Q: The target is an FHA domain-containing protein from Microbacteriaceae: MPKQPTRRPRGSSVGAPVSASASPAGAPGRASAPAPNAVAEPTPVRVGVRGRESVLLDAPIIVGRRPAGTTRHGREPLLVTVPSPEQVVSASHVRIERQGNVVVVTDLRSKNGTSITVPGSRPRRLRPGESFAVPGAATVEIGDGTIIEITP

The starting minibinder is: NEEEEELEELLAELLKSYKIYFESMKMYAEQGLLDQFMENMLEYMKYVRKQLEEYRKAYSKSEKIKKLIDEILELIDKMEAFYEEYKKSQ

Predicted complex (target, then binder):
Amino acid sequence: MPKQPTRRPRGSSVGAPVSASASPAGAPGRASAPAPNAVAEPTPVRVGVRGRESVLLDAPIIVGRRPAGTTRHGREPLLVTVPSPEQVVSASHVRIERQGNVVVVTDLRSKNGTSITVPGSRPRRLRPGESFAVPGAATVEIGDGTIIEITP
Amino acid sequence: NEEEEELEELLAELLKSYKIYFESMKMYAEQGLLDQFMENMLEYMKYVRKQLEEYRKAYSKSEKIKKLIDEILELIDKMEAFYEEYKKSQ
């Protein structure tokens, strides 16, 4: 009875639960996902600081001079440290995470700001604490020459 | 119960996500890029609406769950209306 294999990849991606049981149709039995953001298989997205190796965007990523964060939605954040000897980059500067079919970039109330460039657009500076959704590729600049690339 | 509390938390996070999506739509519209942003979002929103209506019926005794669902459905309605107006103005 292979009920269990189908639930892991559905944590953040499915309101339509796939369970071994018949019919969760009416009840939100496995409210395992307000599946509302769910896709069968989301397109992989990679995130990386320019000049360094990228990683798959699975858990939330927090970038900063001394990043810290707590579990969000059952996931431990991946902490990415960048050098900033004059502290232009805040300790926890920006968070990047998947929400449904988009990537959301959140400025964590950084001292010097976060800028996002989506292809075809001008750079946009986020307000402190602001979140912004990008549907595909983007670059994120946080100061001291640190450029983060989001690549579908 | 525990299942209701988990759903409330998930709905609250979903509401935050849709607020982010709607604000982002306004920015894409200003730059003439909204079609690009909406390319797959419309199908997701149809699915989400259907699921939320099922949850609203299943959890009809919880005023908190119904309120969260109604707020999300209202945002979806606003996003759809905003996109329709954008298309007419192109």

A: All structures and binding outcomes here are computer predictions, not measurements.

Q: What happens with F37N+E54Q?

A: In the binder's second helix, Phe37 rests against target Ala133 and Pro135, while Glu54 has no steady partner. The variant is strongly disfavored by the calculation, and cannot be placed reliably on the target. Polar asparagine probably replaces the ring poorly on this nonpolar patch, though the two substitutions are not separated.

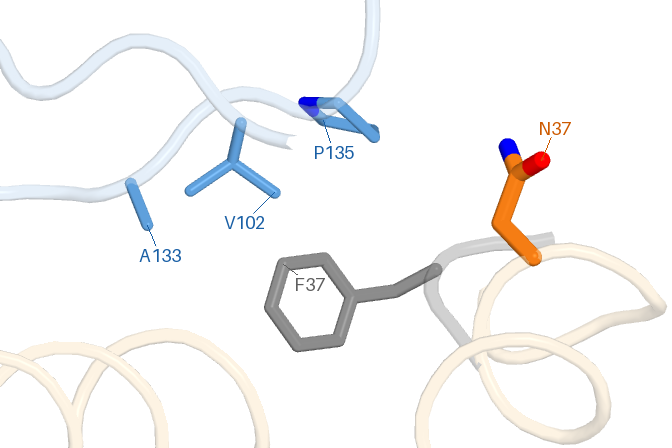
F37N overlaid on the earlier pose near target Val102, Ala133 and Pro135, with the old side chain gray, the new orange and target residues blue. Here and below, any dashes link polar atoms that lie close in one sampled model; the text goes by what most predictions agree on, which may be fewer bonds.

Q: And Q31R+L33Q?

A: Binder Gln31 contacts target Ser121, and binder Leu33 grazes the same loop from Pro119 to Ser121. The calculation heavily disfavors this pair. No dependable arrangement emerges, so it is only a guess that a longer, charged residue or the loss of leucine's nonpolar surface is responsible.

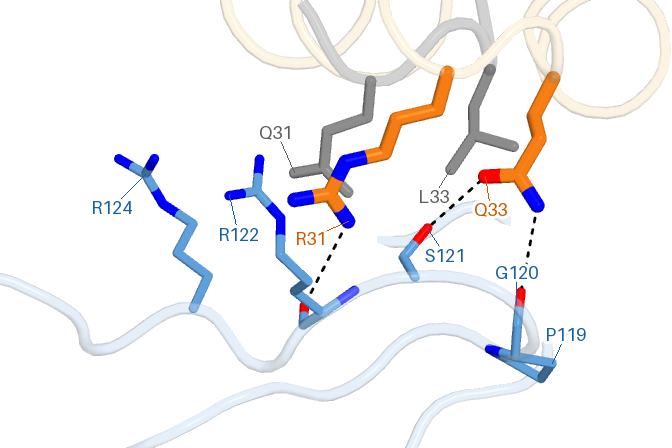
Q31R+L33Q beside target Pro119, Gly120, Ser121 and Arg122.

Q: What about Y44F+A58L?

A: Binder Tyr44 lies against target Val39 and Asn101; binder Ala58 makes no lasting contact. The calculation is essentially indifferent, so the start remains the current lead. In a shifted pose, Phe44 keeps both partners and adds target Asn37 and Gly100, while Leu58 brushes target Ala31. The tyrosine hydroxyl appears dispensable.

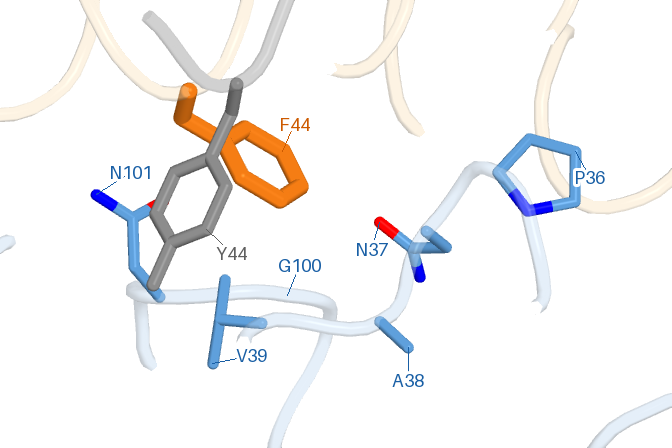
Y44F with target Asn37, Val39, Gly100 and Asn101.

Q: How does Y44R+Y47H fare?

A: This replaces the same ring along with binder Tyr47, which skims target Pro36. It is strongly disfavored, with no trustworthy placement. Since phenylalanine is tolerated at 44, that site may need a ring that flexible, charged arginine cannot mimic, although His47 could also contribute.

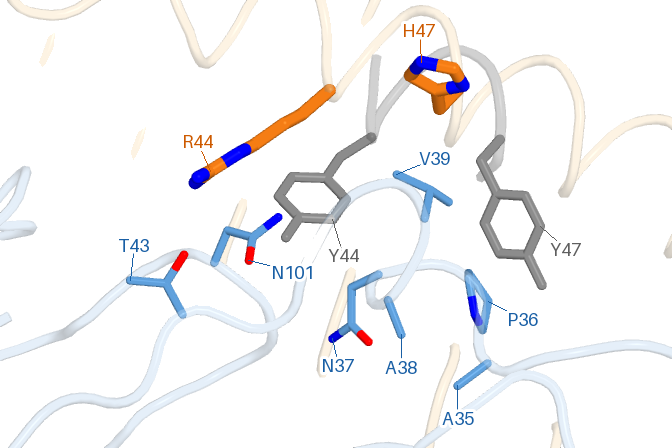
Y44R+Y47H near target Pro36, Val39 and Asn101.

Q: What does V48P+E54K do?

A: Binder Val48 lightly contacts target Pro36, and binder Glu54 is unengaged. The prediction is about level, and neither substitution is kept. Pro48 meets target Asn37 as the binder resettles, and binder Tyr21 switches its hydrogen bond from the backbone of target Gln99 to its side chain. Proline usually strains a helix; new contacts may compensate.

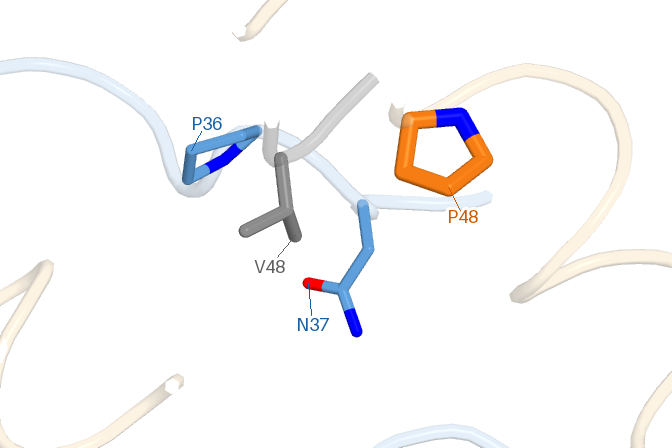
V48P beside target Pro36 and Asn37.

Q: And E3N+Y59I?

A: Binder Glu3 and Tyr59 sit in loops without steady target contacts. The calculation has no real preference, and the current lead stays. Despite some movement of the binder, neither replacement finds a partner, which probably explains the indifference.

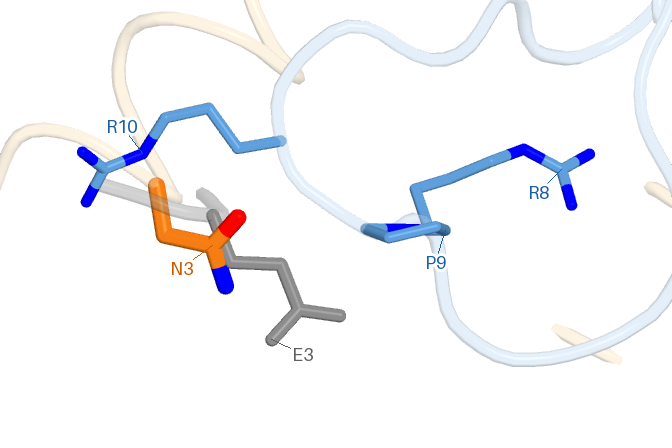
E3N, with the old binder overlaid on the new pose, near target Arg8, Pro9 and Arg10.

Q: What comes of L33A+Y47L?

A: Binder Leu33 grazes the target's Pro119 to Ser121 loop, and binder Tyr47 grazes target Pro36. This variant is disfavored. Ala33 retains only faint contact with target Ser121, Leu47 meets target Ala40, and target Val39 passes from binder Tyr44 to Gln51. The smaller side chains may let the second helix settle less snugly.

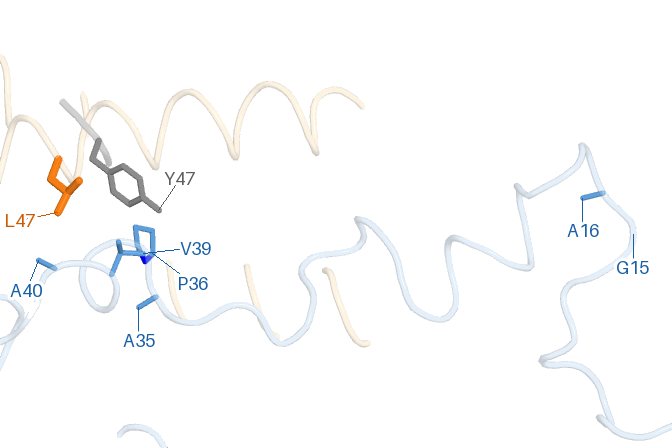
Y47L near target Pro36, Val39 and Ala40.

Q: How about E13K+E54L?

A: Glu13, in the binder's first helix, leans on target His73; binder Glu54 has no regular contact. The calculation disfavors the change. Lys13 only brushes target His73 and Gln99, Leu54 stays unengaged, and binder Ser17 and Tyr21 lose their hydrogen bonds to Gln99. A positive charge may be unwelcome near target Arg72 and His73.

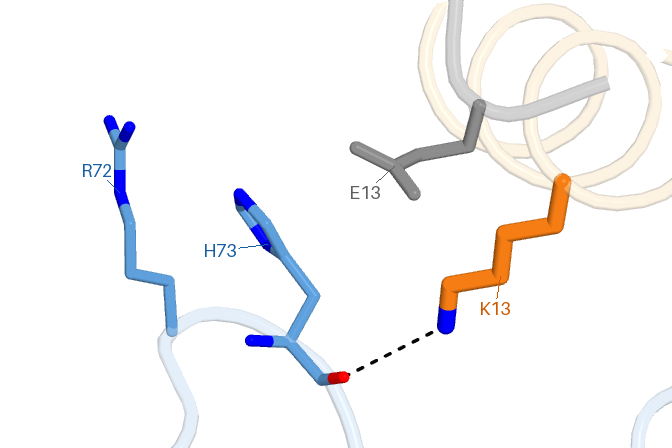
E13K beside target Arg72 and His73.

Q: What about L14V+S17D?

A: Binder Leu14 sits against target Pro36, and binder Ser17 hydrogen-bonds to target Gln99. The pair is sharply disfavored, leaving no credible bound arrangement. Valine may be too short to reach the proline, and aspartate may fit poorly where a small neutral hydroxyl serves.

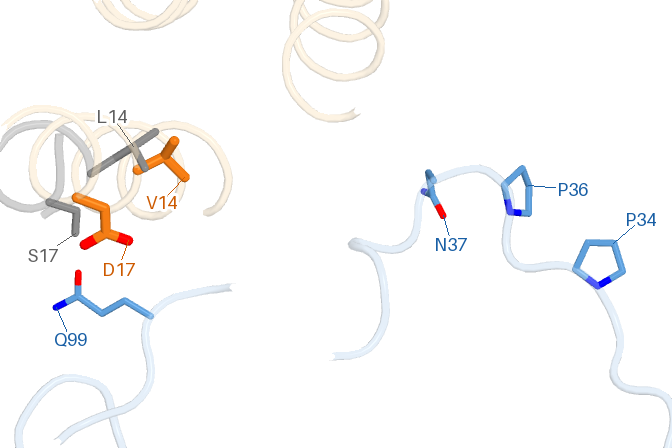
L14V+S17D with target Pro34, Pro36, Asn37 and Gln99.

Q: And E2L+E13D?

A: Binder Glu2 is a loop residue with no steady partner, and binder Glu13 contacts target His73. The variant is strongly favored by the calculation and becomes the current lead, carrying both substitutions forward. The binder shifts, and Asp13 adds a hydrogen bond to His73 while staying against it; Leu2 remains unengaged. The shorter acid plausibly positions its carboxylate better, though its effect is not isolated.

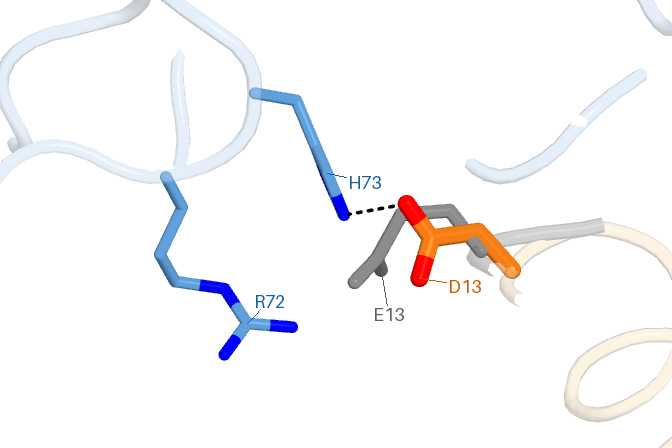
E13D beside target Arg72 and His73.

Q: What does L11F+N40Q do to that design?

A: Binder Leu11 and Asn40 make glancing contacts with target Pro36 and Asn101, respectively. The calculation strongly disfavors it. Phe11 has no steady partner, Gln40 only skims target Thr43 and Asn101, and binder Tyr21 and Gln31 lose hydrogen bonds to the backbones of target Gln99 and Arg122. Extra bulk at either site may displace the first helix.

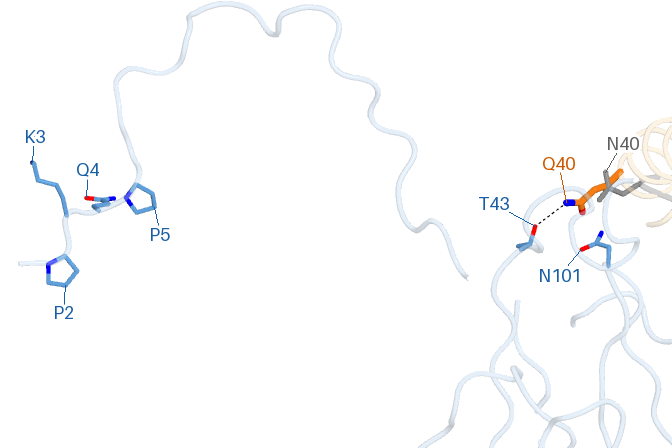
N40Q near target Thr43 and Asn101.

Q: How does M27Q+L33N fare?

A: Binder Met27 lies against target Arg124 and Phe132, and binder Leu33 now rests on target Ser121. This variant is heavily disfavored. Gln27 keeps the Phe132 contact and hydrogen-bonds to Arg124, and Asn33 bonds to Ser121, but both bonds to target Gln99 disappear. New polar contacts apparently do not repay the loss of nonpolar side chains and the accompanying shift.

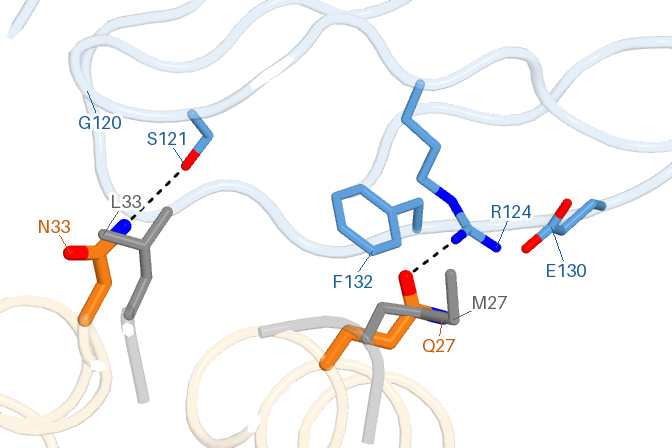
M27Q+L33N with target Ser121, Arg124 and Phe132.

Q: And Q36P+Y47K?

A: Binder Gln36 brushes target Pro119, while binder Tyr47 skims target Pro34, Pro36 and Ala38. The calculation disfavors the pair. Neither new residue holds a contact, and both bonds to target Gln99 are again lost. Proline may distort the helix, or lysine may suit the proline-rich stretch less than a ring does.

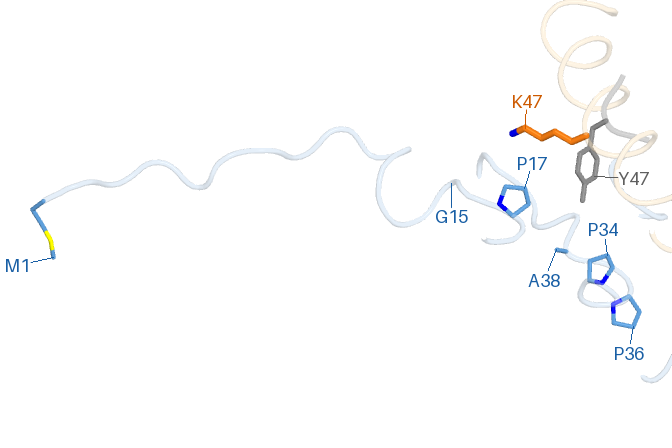
Y47K near target Pro34, Pro36 and Ala38.

Q: What happens with E3A+Y28W?

A: Binder Glu3 now grazes target Pro28 to Arg30. Binder Tyr28 contacts target Phe132 and hydrogen-bonds to the backbone of target Ala133. The variant is disfavored. The binder adopts a different pose, with Ala3 unengaged and Trp28 against target Val118, Phe132 and Pro135, but without that bond. A larger ring seems not to make up for the missing hydroxyl.

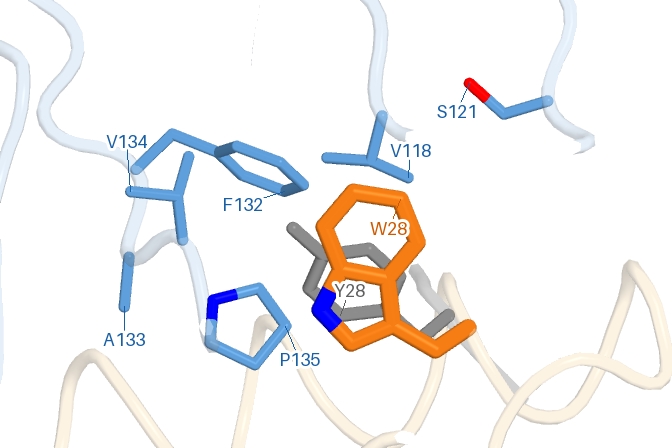
Y28W among target Val118, Phe132, Ala133 and Pro135.

Q: What about Y47K+A58S?

A: Binder Tyr47 lightly meets target Pro34, Pro36 and Ala38, and binder Ala58 just reaches target Pro28. This combination is strongly disfavored by the calculation. Lys47 merely brushes target Ala40, Ser58 has no steady contact, and both bonds to target Gln99 vanish. Two disfavored variants now share Lys47, casting suspicion on it, though each has another substitution.

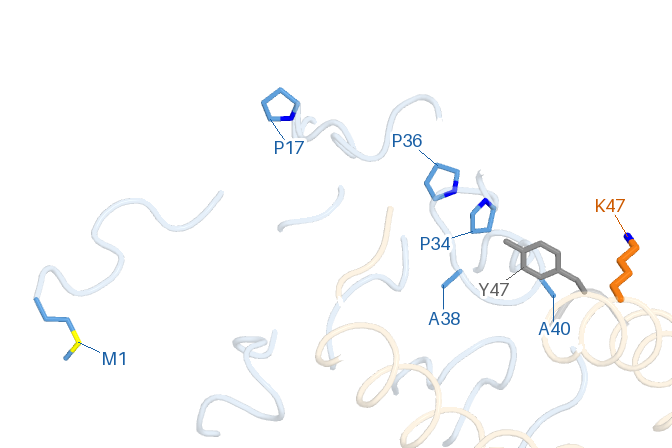
Y47K with target Pro34, Pro36, Ala38 and Ala40.

Q: And N40V+Q51A?

A: Binder Asn40 and Gln51 have only marginal contact with target Asn101 and Pro36, respectively. The calculation strongly favors this variant, which becomes the current lead. Val40 nestles against target Asn101 and Pro135, and its backbone hydrogen-bonds to Asn101. Ala51 settles on Pro36, and target Asn37 gains a contact with binder Leu10 while losing its backbone bond to binder Tyr44. Compact nonpolar side chains probably allow a closer fit, but neither can be credited alone.

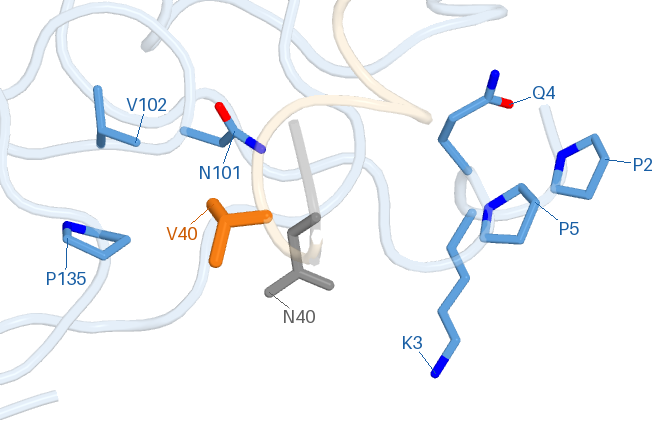
N40V near target Asn101, Val102 and Pro135.

Q: Which design comes out best overall?

A: The one carrying E2L+E13D+N40V+Q51A is strongly favored over the start, with a confidently predicted interface. Its sequence is: NLEEEELEELLADLLKSYKIYFESMKMYAEQGLLDQFMEVMLEYMKYVRKALEEYRKAYSKSEKIKKLIDEILELIDKMEAFYEEYKKSQ

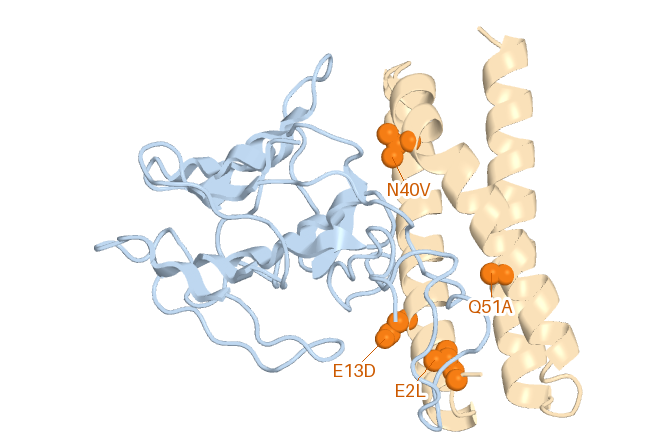
The final complex, with the target pale blue, the binder pale orange and side chains that differ from the start as orange spheres.

Q: What does this target want from a binder?

A: The predictions favor two helices combining nonpolar contact with well-placed hydrogen bonds. On the binder's first helix, that means a short acid at 13 for target His73, Ser17 and Tyr21 for target Gln99, and Ser24 and Tyr28 for the backbone of target Ala133. Nonpolar Ile20 and Met27 on that helix cover target Phe132, although positions 20, 21 and 24 are never varied.

On the second helix, they favor aromatic rings at 37, against target Ala133 and Pro135, and at 44, against target Val39 and Asn101, with compact nonpolar residues at 40 and 51. The target's proline-rich loop around Pro36 is met by binder Leu10, Leu14, Leu52 and Tyr55, and by binder Tyr47, which in the final design hydrogen-bonds to the backbone of target Ala35.

The predictions argue against positive charge at binder positions 13, 44 and 47, polar replacements at 27, 33 and 37, tryptophan at 28, and changes that pull the first helix away from target Gln99. Because every variant pairs two substitutions, these preferences for individual positions remain inferences.